# Minibinder swaps against an ABM domain-containing protein

A helix-borne phenylalanine stood out at this site, amid a surface rich in glutamate, arginine and lysine. It belonged to the target, an ABM domain-containing protein from the Terrabacteria group. All structures here, and all gains, losses and ties, were computed rather than measured.

Target sequence: MLARVARYEVDSDRIGEAVTAFGEAAKEIEELEGFAGGYVLVDHEDGRTMTLTLWENFAALENSERSAGKLRREAASSVGGTVLSVEKFEIAQELTARSSRV

Starting binder sequence: MSEKARKAVEKFLAIFRKLRKKKKAGEKVSDEEYKKFFYAESAAKKALRKAGFDVPREDVEAPEGVDPLSYKVVKDAQKLLGVPEE

A model of the two together, with the target as the first chain:
């Protein structure tokens, strides 16, 4: 399993708009082959936002970037934000909550 | 630049060209081939950082079927080695 981590800067008074914009982009990203989940992360104090997307395999990670990159730039631009970095990772270890509770 | 670093960048470009040629021909690329590309890119990025390249905070316009983030690394690799695109 692989991850793409994108970091953004958005004015702190537009974070809610950014979350909405990233959520709309996610609807298209969720349909890409091999999408395995993700998160939109916020820091309400300084407008830093992050998207974490998970991909089942290397092909899915590489094949998704054209669409993901376009959607990322469009979402950030729509709220006056800037893409700070985009990095790709291999997931070496998954840490899970205790499954005995549900 | 060390000989090891130059070889990592050259290997990455060779894998990229082979992968792009397959995709342009409409051939399906296996996950093992994408895995080799991923690791070769990682090694090339390490070498490029040592050579003073700022590796990457943004994607670039890339040909159809090419990962735009990887294409930034390709362009930096070509610049480092003094070789033409393709």
């Amino acid at each position: 399993m692989l991850a793409r981590v994108a970091r953004y800067e958005v004015d702190s008074d537009r974070i809610g708009e950014a979350v909405t914009a990233f959520g709309e982009a996610a609807k298209e990203i969720e349909e890409l082959e091999g999408f395995a989940g993700g998160y939109v992360l916020v820091d309400h104090e300084d407008g830093r936002t992050m998207t974490l997307t998970l991909w089942e395999n290397f092909a899915a990670l590489e094949n998704s970037e054209r669409s993901a990159g376009k959607l990322r730039r469009e979402a950030a631009s729509s709220v006056g934000g800037t893409v700070l970095s985009v990095e790709k990772f291999e997931i070496a270890q998954e840490l899970t909550a205790r499954s005995s509770r549900v | 630049m060390s000989e090891k670093a130059r070889k990592a960048v050259e290997k990455f470009l060779a894998i990229f060209r082979k992968l792009r040629k397959k995709k342009k021909a409409g051939e399906k690329v296996s996950d093992e081939e994408y895995k080799k590309f991923f690791y070769a890119e990682s090694a090339a990025k390490k070498a490029l950082r040592k050579a003073g390249f700022d590796v990457p905070r943004e994607d670039v316009e890339a040909p159809e079927g090419v990962d735009p983030l990887s294409y930034k690394v390709v362009k930096d690799a070509q610049k480092l080695l003094g070789v033409p695109e393709e």

The binder's second helix lay against the target's Phe58 and a neighboring strand, while a loop and the third helix met target Glu65, Arg66 and Arg73. Each variant was built on the running best, initially the starting binder, and compared with it.

## K35Q

With K35Q, predicted binding weakened relative to the running best. Lys35, on the binder's second helix, had rested against target Phe58, and glutamine did too. The contacts did not explain the loss, though lysine's charge or longer reach may have mattered.

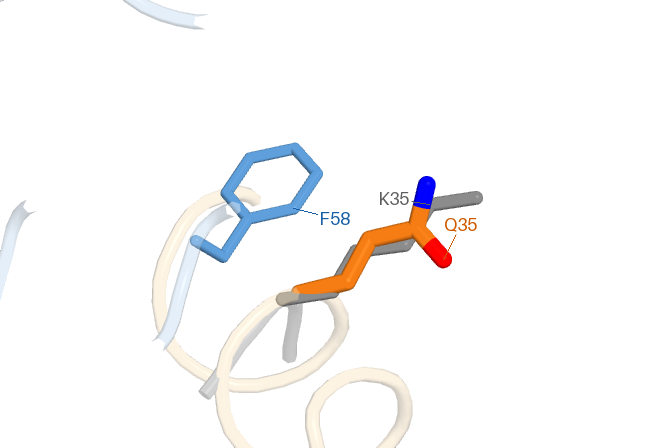
K35Q beside target Phe58, with the old side chain in gray, the new one in orange and target residues in blue. In every panel, a dashed line is a polar contact in that particular model; the text follows the consensus of the predictions, so the two can differ.

## Y34M

All told, the Y34M variant was predicted to bind more weakly. Binder Tyr34, on the same helix, had covered target Phe58, Ala59 and Glu62 and hydrogen-bonded to Asn63. Methionine kept the packing but lost that bond, which suggested a role for the tyrosine hydroxyl.

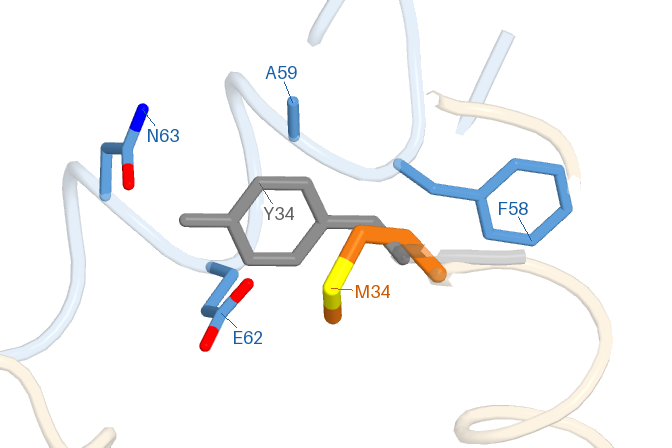
Y34M with target Phe58, Ala59, Glu62 and Asn63.

## K35T

The computed effect of K35T on binding was strongly unfavorable. The complex could not be modelled with confidence, leaving the threonine's contacts unknown. Short, branched and less suited to helices, it may have been a poor substitute for lysine against target Phe58.

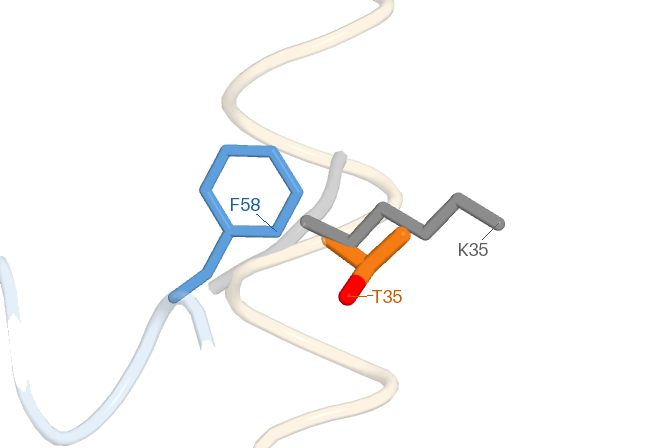
K35T near target Phe58.

## K35R

Carrying K35R, the modelled complex appeared about as stable as the running best. Arginine leaned on target Phe58 as lysine had. Together with the glutamine and threonine results, this suggested a preference for a long, positive side chain beside the ring. Lys35 stayed.

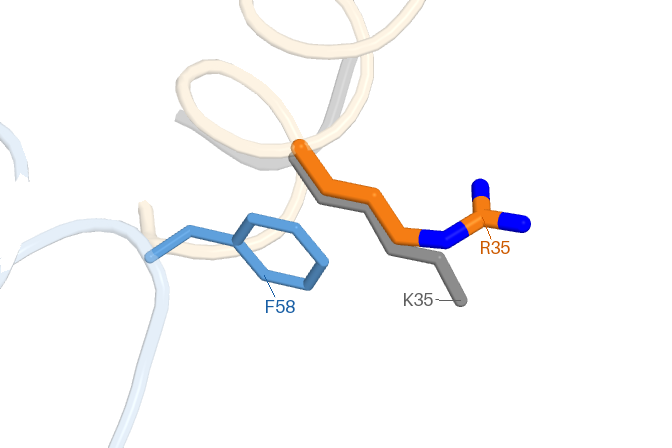
K35R against target Phe58.

## E41D

Adding E41D was expected to make little difference to binding. Glu41, on the binder's second helix, had formed a salt bridge with target Lys88 while sitting near the like-charged Glu62. The shorter aspartate only grazed Lys88, so lost attraction and relieved repulsion may have cancelled. The swap was not kept.

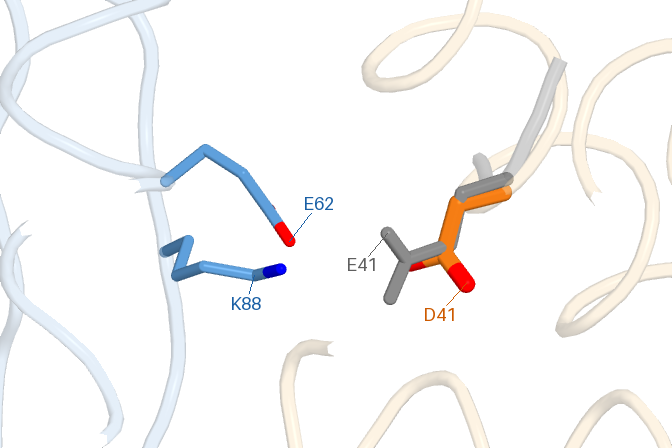
E41D with target Glu62 and Lys88.

## D67S

With D67S, predicted binding improved, and this became the running best. Asp67, in the loop before the binder's third helix, had paired with target Lys88 but also lay close to Glu62 and against Glu65. Serine kept the Glu65 contact, although binder Pro68 lost its own. Removing negative charge from this acidic patch apparently outweighed losing the salt bridge.

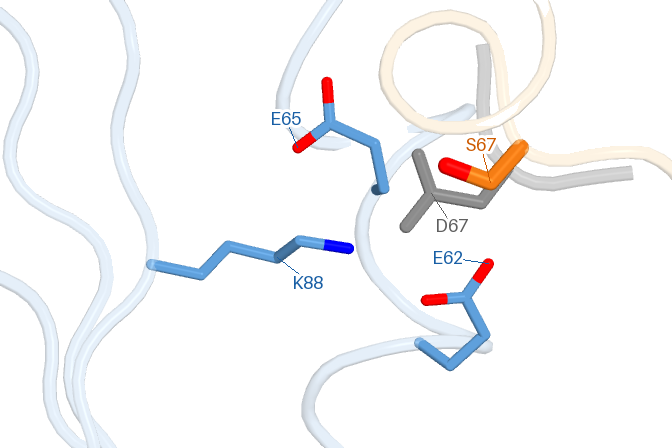
D67S among target Glu62, Glu65 and Lys88.

## S67A + L69E

Overall, the S67A + L69E variant was predicted to bind more weakly. Alanine touched target Glu65 as serine had. On the binder's third helix, Glu69 kept leucine's contacts with target Glu65 and Val86 and added a salt bridge to Arg72, but placed a negative charge beside Glu65. That repulsion or the missing serine hydroxyl could have been responsible.

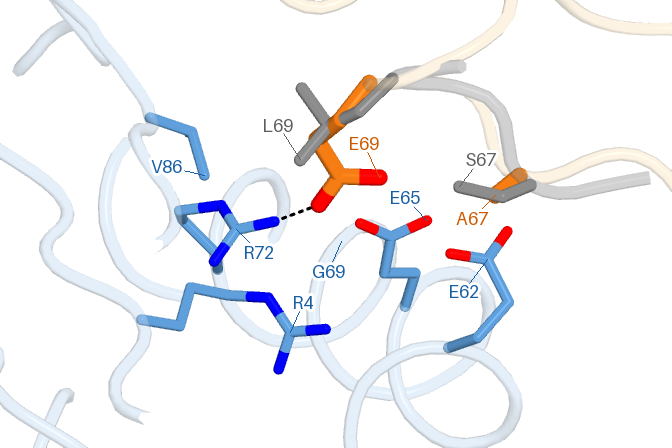
S67A + L69E with target Arg4, Glu62, Glu65, Gly69, Arg72 and Val86.

## D31H + F38E

The computed effect of D31H + F38E was strongly unfavorable, and no reliable arrangement of the complex emerged. Both positions lay on the binder's second helix. Asp31 had hydrogen-bonded to the backbone of target Phe58 and Ala59, while Phe38 had nestled among target Leu2, Phe58, Leu61, Lys88, Phe89 and Glu90. A charge in that largely hydrophobic pocket was a plausible cause, but histidine may also have contributed.

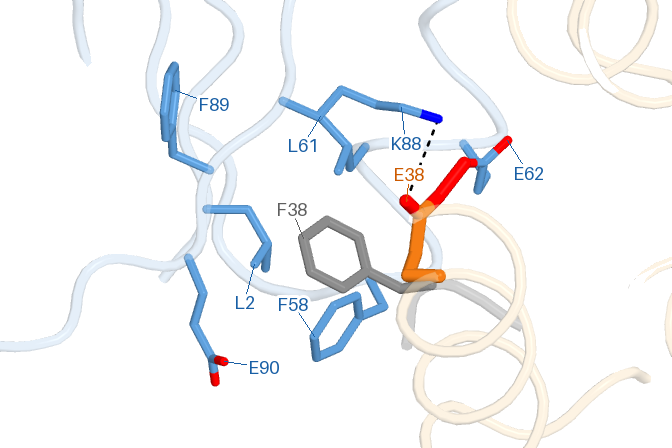
The F38E swap with target Leu2, Phe58, Leu61, Glu62, Lys88, Phe89 and Glu90.

## F38Y + Y39R

Carrying F38Y + Y39R, the modelled complex appeared less stable than the running best. Binder Tyr38 still met target Leu2, Phe58, Leu61 and Glu90, but traded packing on Lys88 and Phe89 for hydrogen bonds to the Lys88 and Glu90 backbone. Next door, Arg39 replaced tyrosine's hydrogen bond to target Glu90 with a salt bridge. The new polar contacts may not have repaid the cost of shedding water, though neither swap was tested alone.

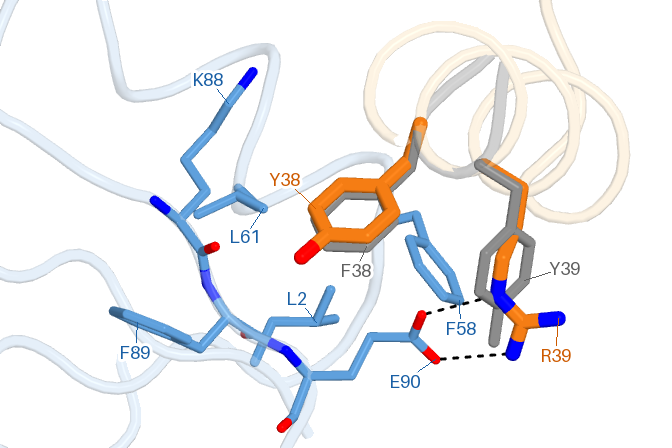
F38Y + Y39R with target Leu2, Phe58, Leu61, Lys88, Phe89 and Glu90.

## P56D

Adding P56D was expected to make binding much tighter, and it became the running best. Pro56, in the binder's loop, had only brushed target Ser85 and Val86. Aspartate formed a backbone-to-backbone hydrogen bond with Val86 and packed against Glu87 despite their like charges. Proline lacks a backbone NH, so the gain may have owed more to its removal than to the new charge.

The loop also shifted. Binder Glu58 settled against target Arg73 and Val83, near Glu65, while binder Pro63 and Val66 gave up their backbone hydrogen bonds to target Arg66.

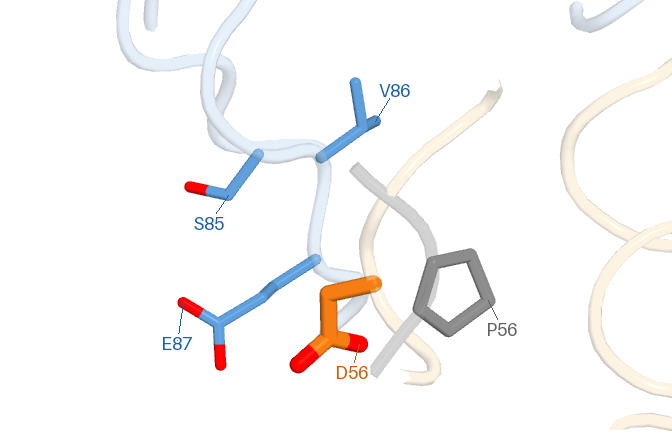
P56D beside target Ser85, Val86 and Glu87.

## F37L + E58I

With F37L + E58I, predicted binding weakened. Phe37, on the binder's second helix, had rested on target Glu62, which leucine hardly reached. In the loop, isoleucine touched target Val86 but lost glutamate's salt bridges to Arg72 and Arg73. Either loss could have mattered, and a new contact between binder Leu69 and target Lys88 did not compensate.

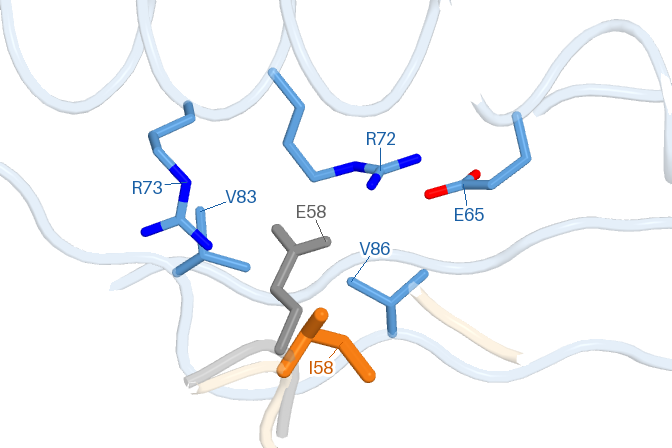
The E58I swap with target Glu65, Arg72, Arg73, Val83 and Val86.

## K45M

All told, the K45M variant was predicted to bind far more weakly. Lys45, on the binder's second helix, had only skimmed target Val86, and methionine made no lasting contact, so direct contacts did not explain the drop. Elsewhere, the binder loop regained its backbone bonds to target Arg66, while binder Glu58 left target Val83 and binder Ser67 lost a hydrogen bond to target Glu65. Lysine may have helped position the acidic loop.

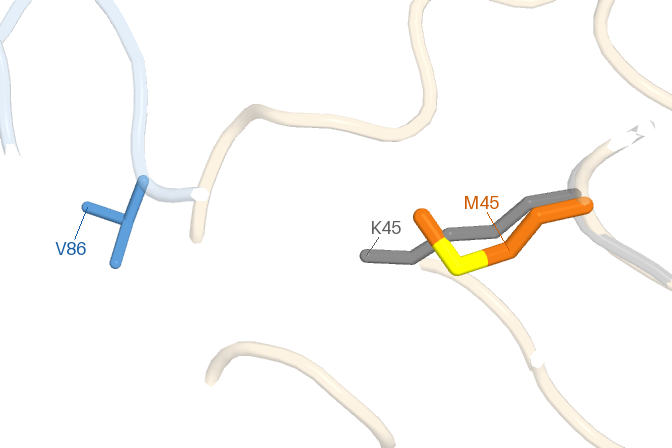
K45M near target Val86.

## D31N

The computed effect of D31N was essentially null. Asparagine preserved the hydrogen bonds to the backbone of target Phe58 and Ala59, kept the packing on Asn57 and Phe58, and also touched Ala59. A negative charge therefore seemed unnecessary here. Asp31 was retained.

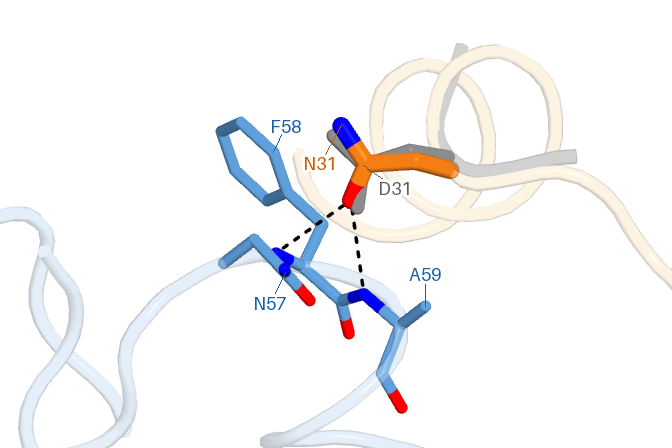
D31N with target Asn57, Phe58 and Ala59.

## D31E

Carrying D31E, the modelled complex appeared about as stable as the running best. The longer glutamate made the same backbone bonds, although binder Tyr34 stopped packing on target Asn63. Aspartate, asparagine and glutamate can all accept hydrogen bonds at the start of a helix, which may explain the tolerance. Asp31 again stayed.

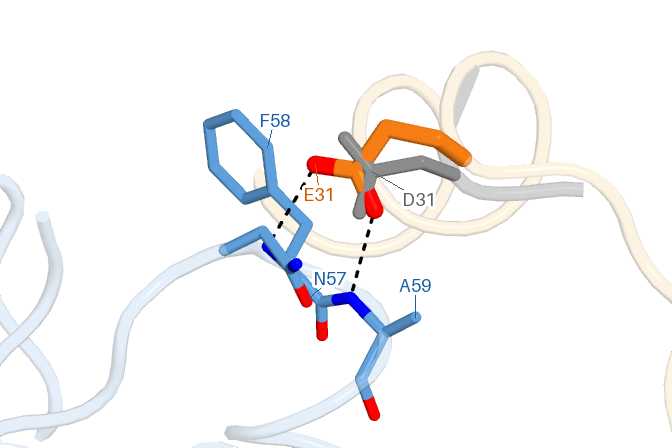
D31E with target Asn57, Phe58 and Ala59.

## E58G

Adding E58G was expected to make binding weaker. Glycine made no persistent target contact, forfeiting the salt bridges to Arg72 and Arg73. Binder Asp59 paired with target Arg73 instead, but that did not make up the difference. Consistent with the isoleucine variant, this suggested that the arginines favored an acid at position 58, though glycine may also have loosened the loop.

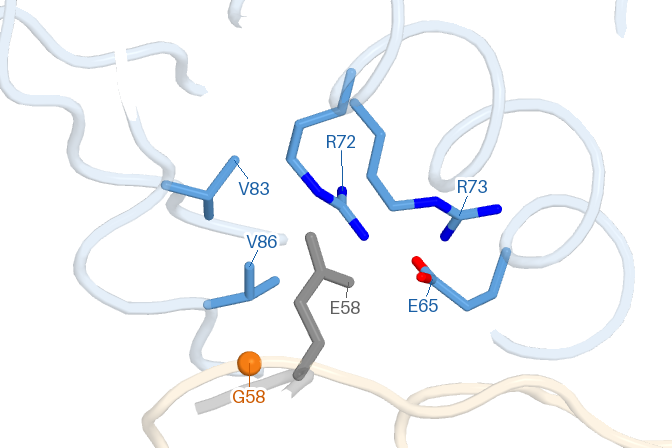
E58G with target Glu65, Arg72, Arg73, Val83 and Val86.

## S70D + K79E

With S70D + K79E, predicted binding improved, and the pair entered the running best. Both lay on the binder's third helix. Ser70 had by then only grazed target Glu62 and Lys88, whereas aspartate formed a salt bridge with Lys88 despite the nearby Glu62. Position 79 made no sustained contact before or after. The bridge was the more visible explanation, but the swaps were not separated.

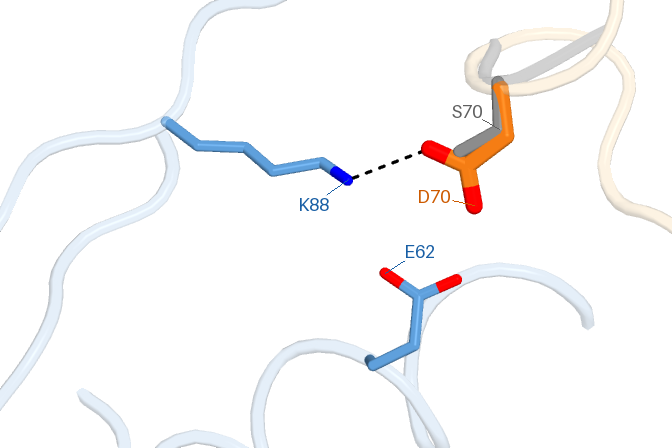
The S70D swap with target Glu62 and Lys88.

## S67D

Overall, the S67D variant was predicted to bind far more weakly, and Ser67 stayed. Serine had packed on target Glu65 and Arg66. The restored aspartate sat near both Glu62 and Glu65 without recovering its original bridge to Lys88. With binder Asp70 now paired to that lysine, Asp67 seemed to bring repulsion with nothing to offset it.

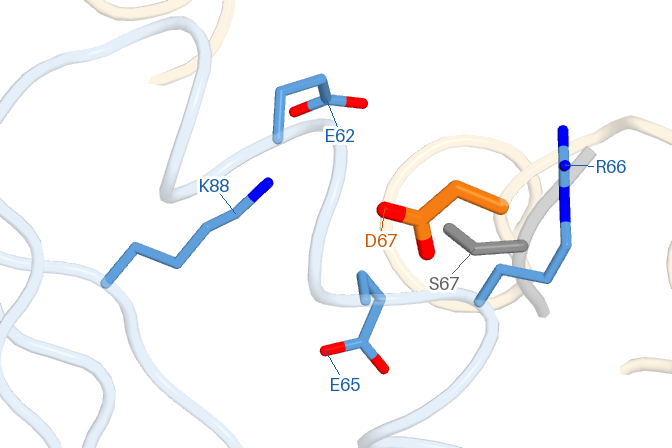
S67D among target Glu62, Glu65, Arg66 and Lys88.

## What the predictions favored

The best design overall carried P56D + D67S + S70D + K79E. It was predicted to bind far better than the starting binder, with a confidently modelled interface.

Final binder sequence: MSEKARKAVEKFLAIFRKLRKKKKAGEKVSDEEYKKFFYAESAAKKALRKAGFDVDREDVEAPEGVSPLDYKVVKDAQELLGVPEE

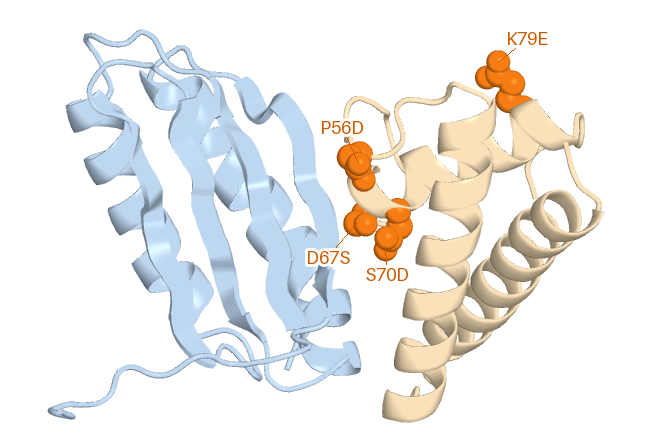
The final complex, with the target in pale blue, the binder in pale orange and side chains that differ from the start as orange spheres.

Around target Phe58, the predictions favored a hydrogen-bond acceptor at binder position 31, tyrosine at 34 and lysine or arginine at 35. Binder Phe38 filled the hydrophobic pocket, flanked by Phe37 and Tyr39, and Leu69 covered target Val86. These last four were only changed in paired swaps, none of which helped.

Along the target's strand and charged helix, the predictions favored a backbone at binder position 56 able to bond with target Val86, and a glutamate at 58 facing target Arg72 and Arg73. Position 67 suited a small, neutral serine. An aspartate at 70, introduced together with Glu79, joined binder Glu41 in pairing with target Lys88.

The predictions argued against proline at 56, an acid at 67 beside target Glu62 and Glu65, shorter neutral side chains at 35, and probably polar groups in the Phe38 pocket. They also favored keeping binder Lys45, despite how little it touched the target.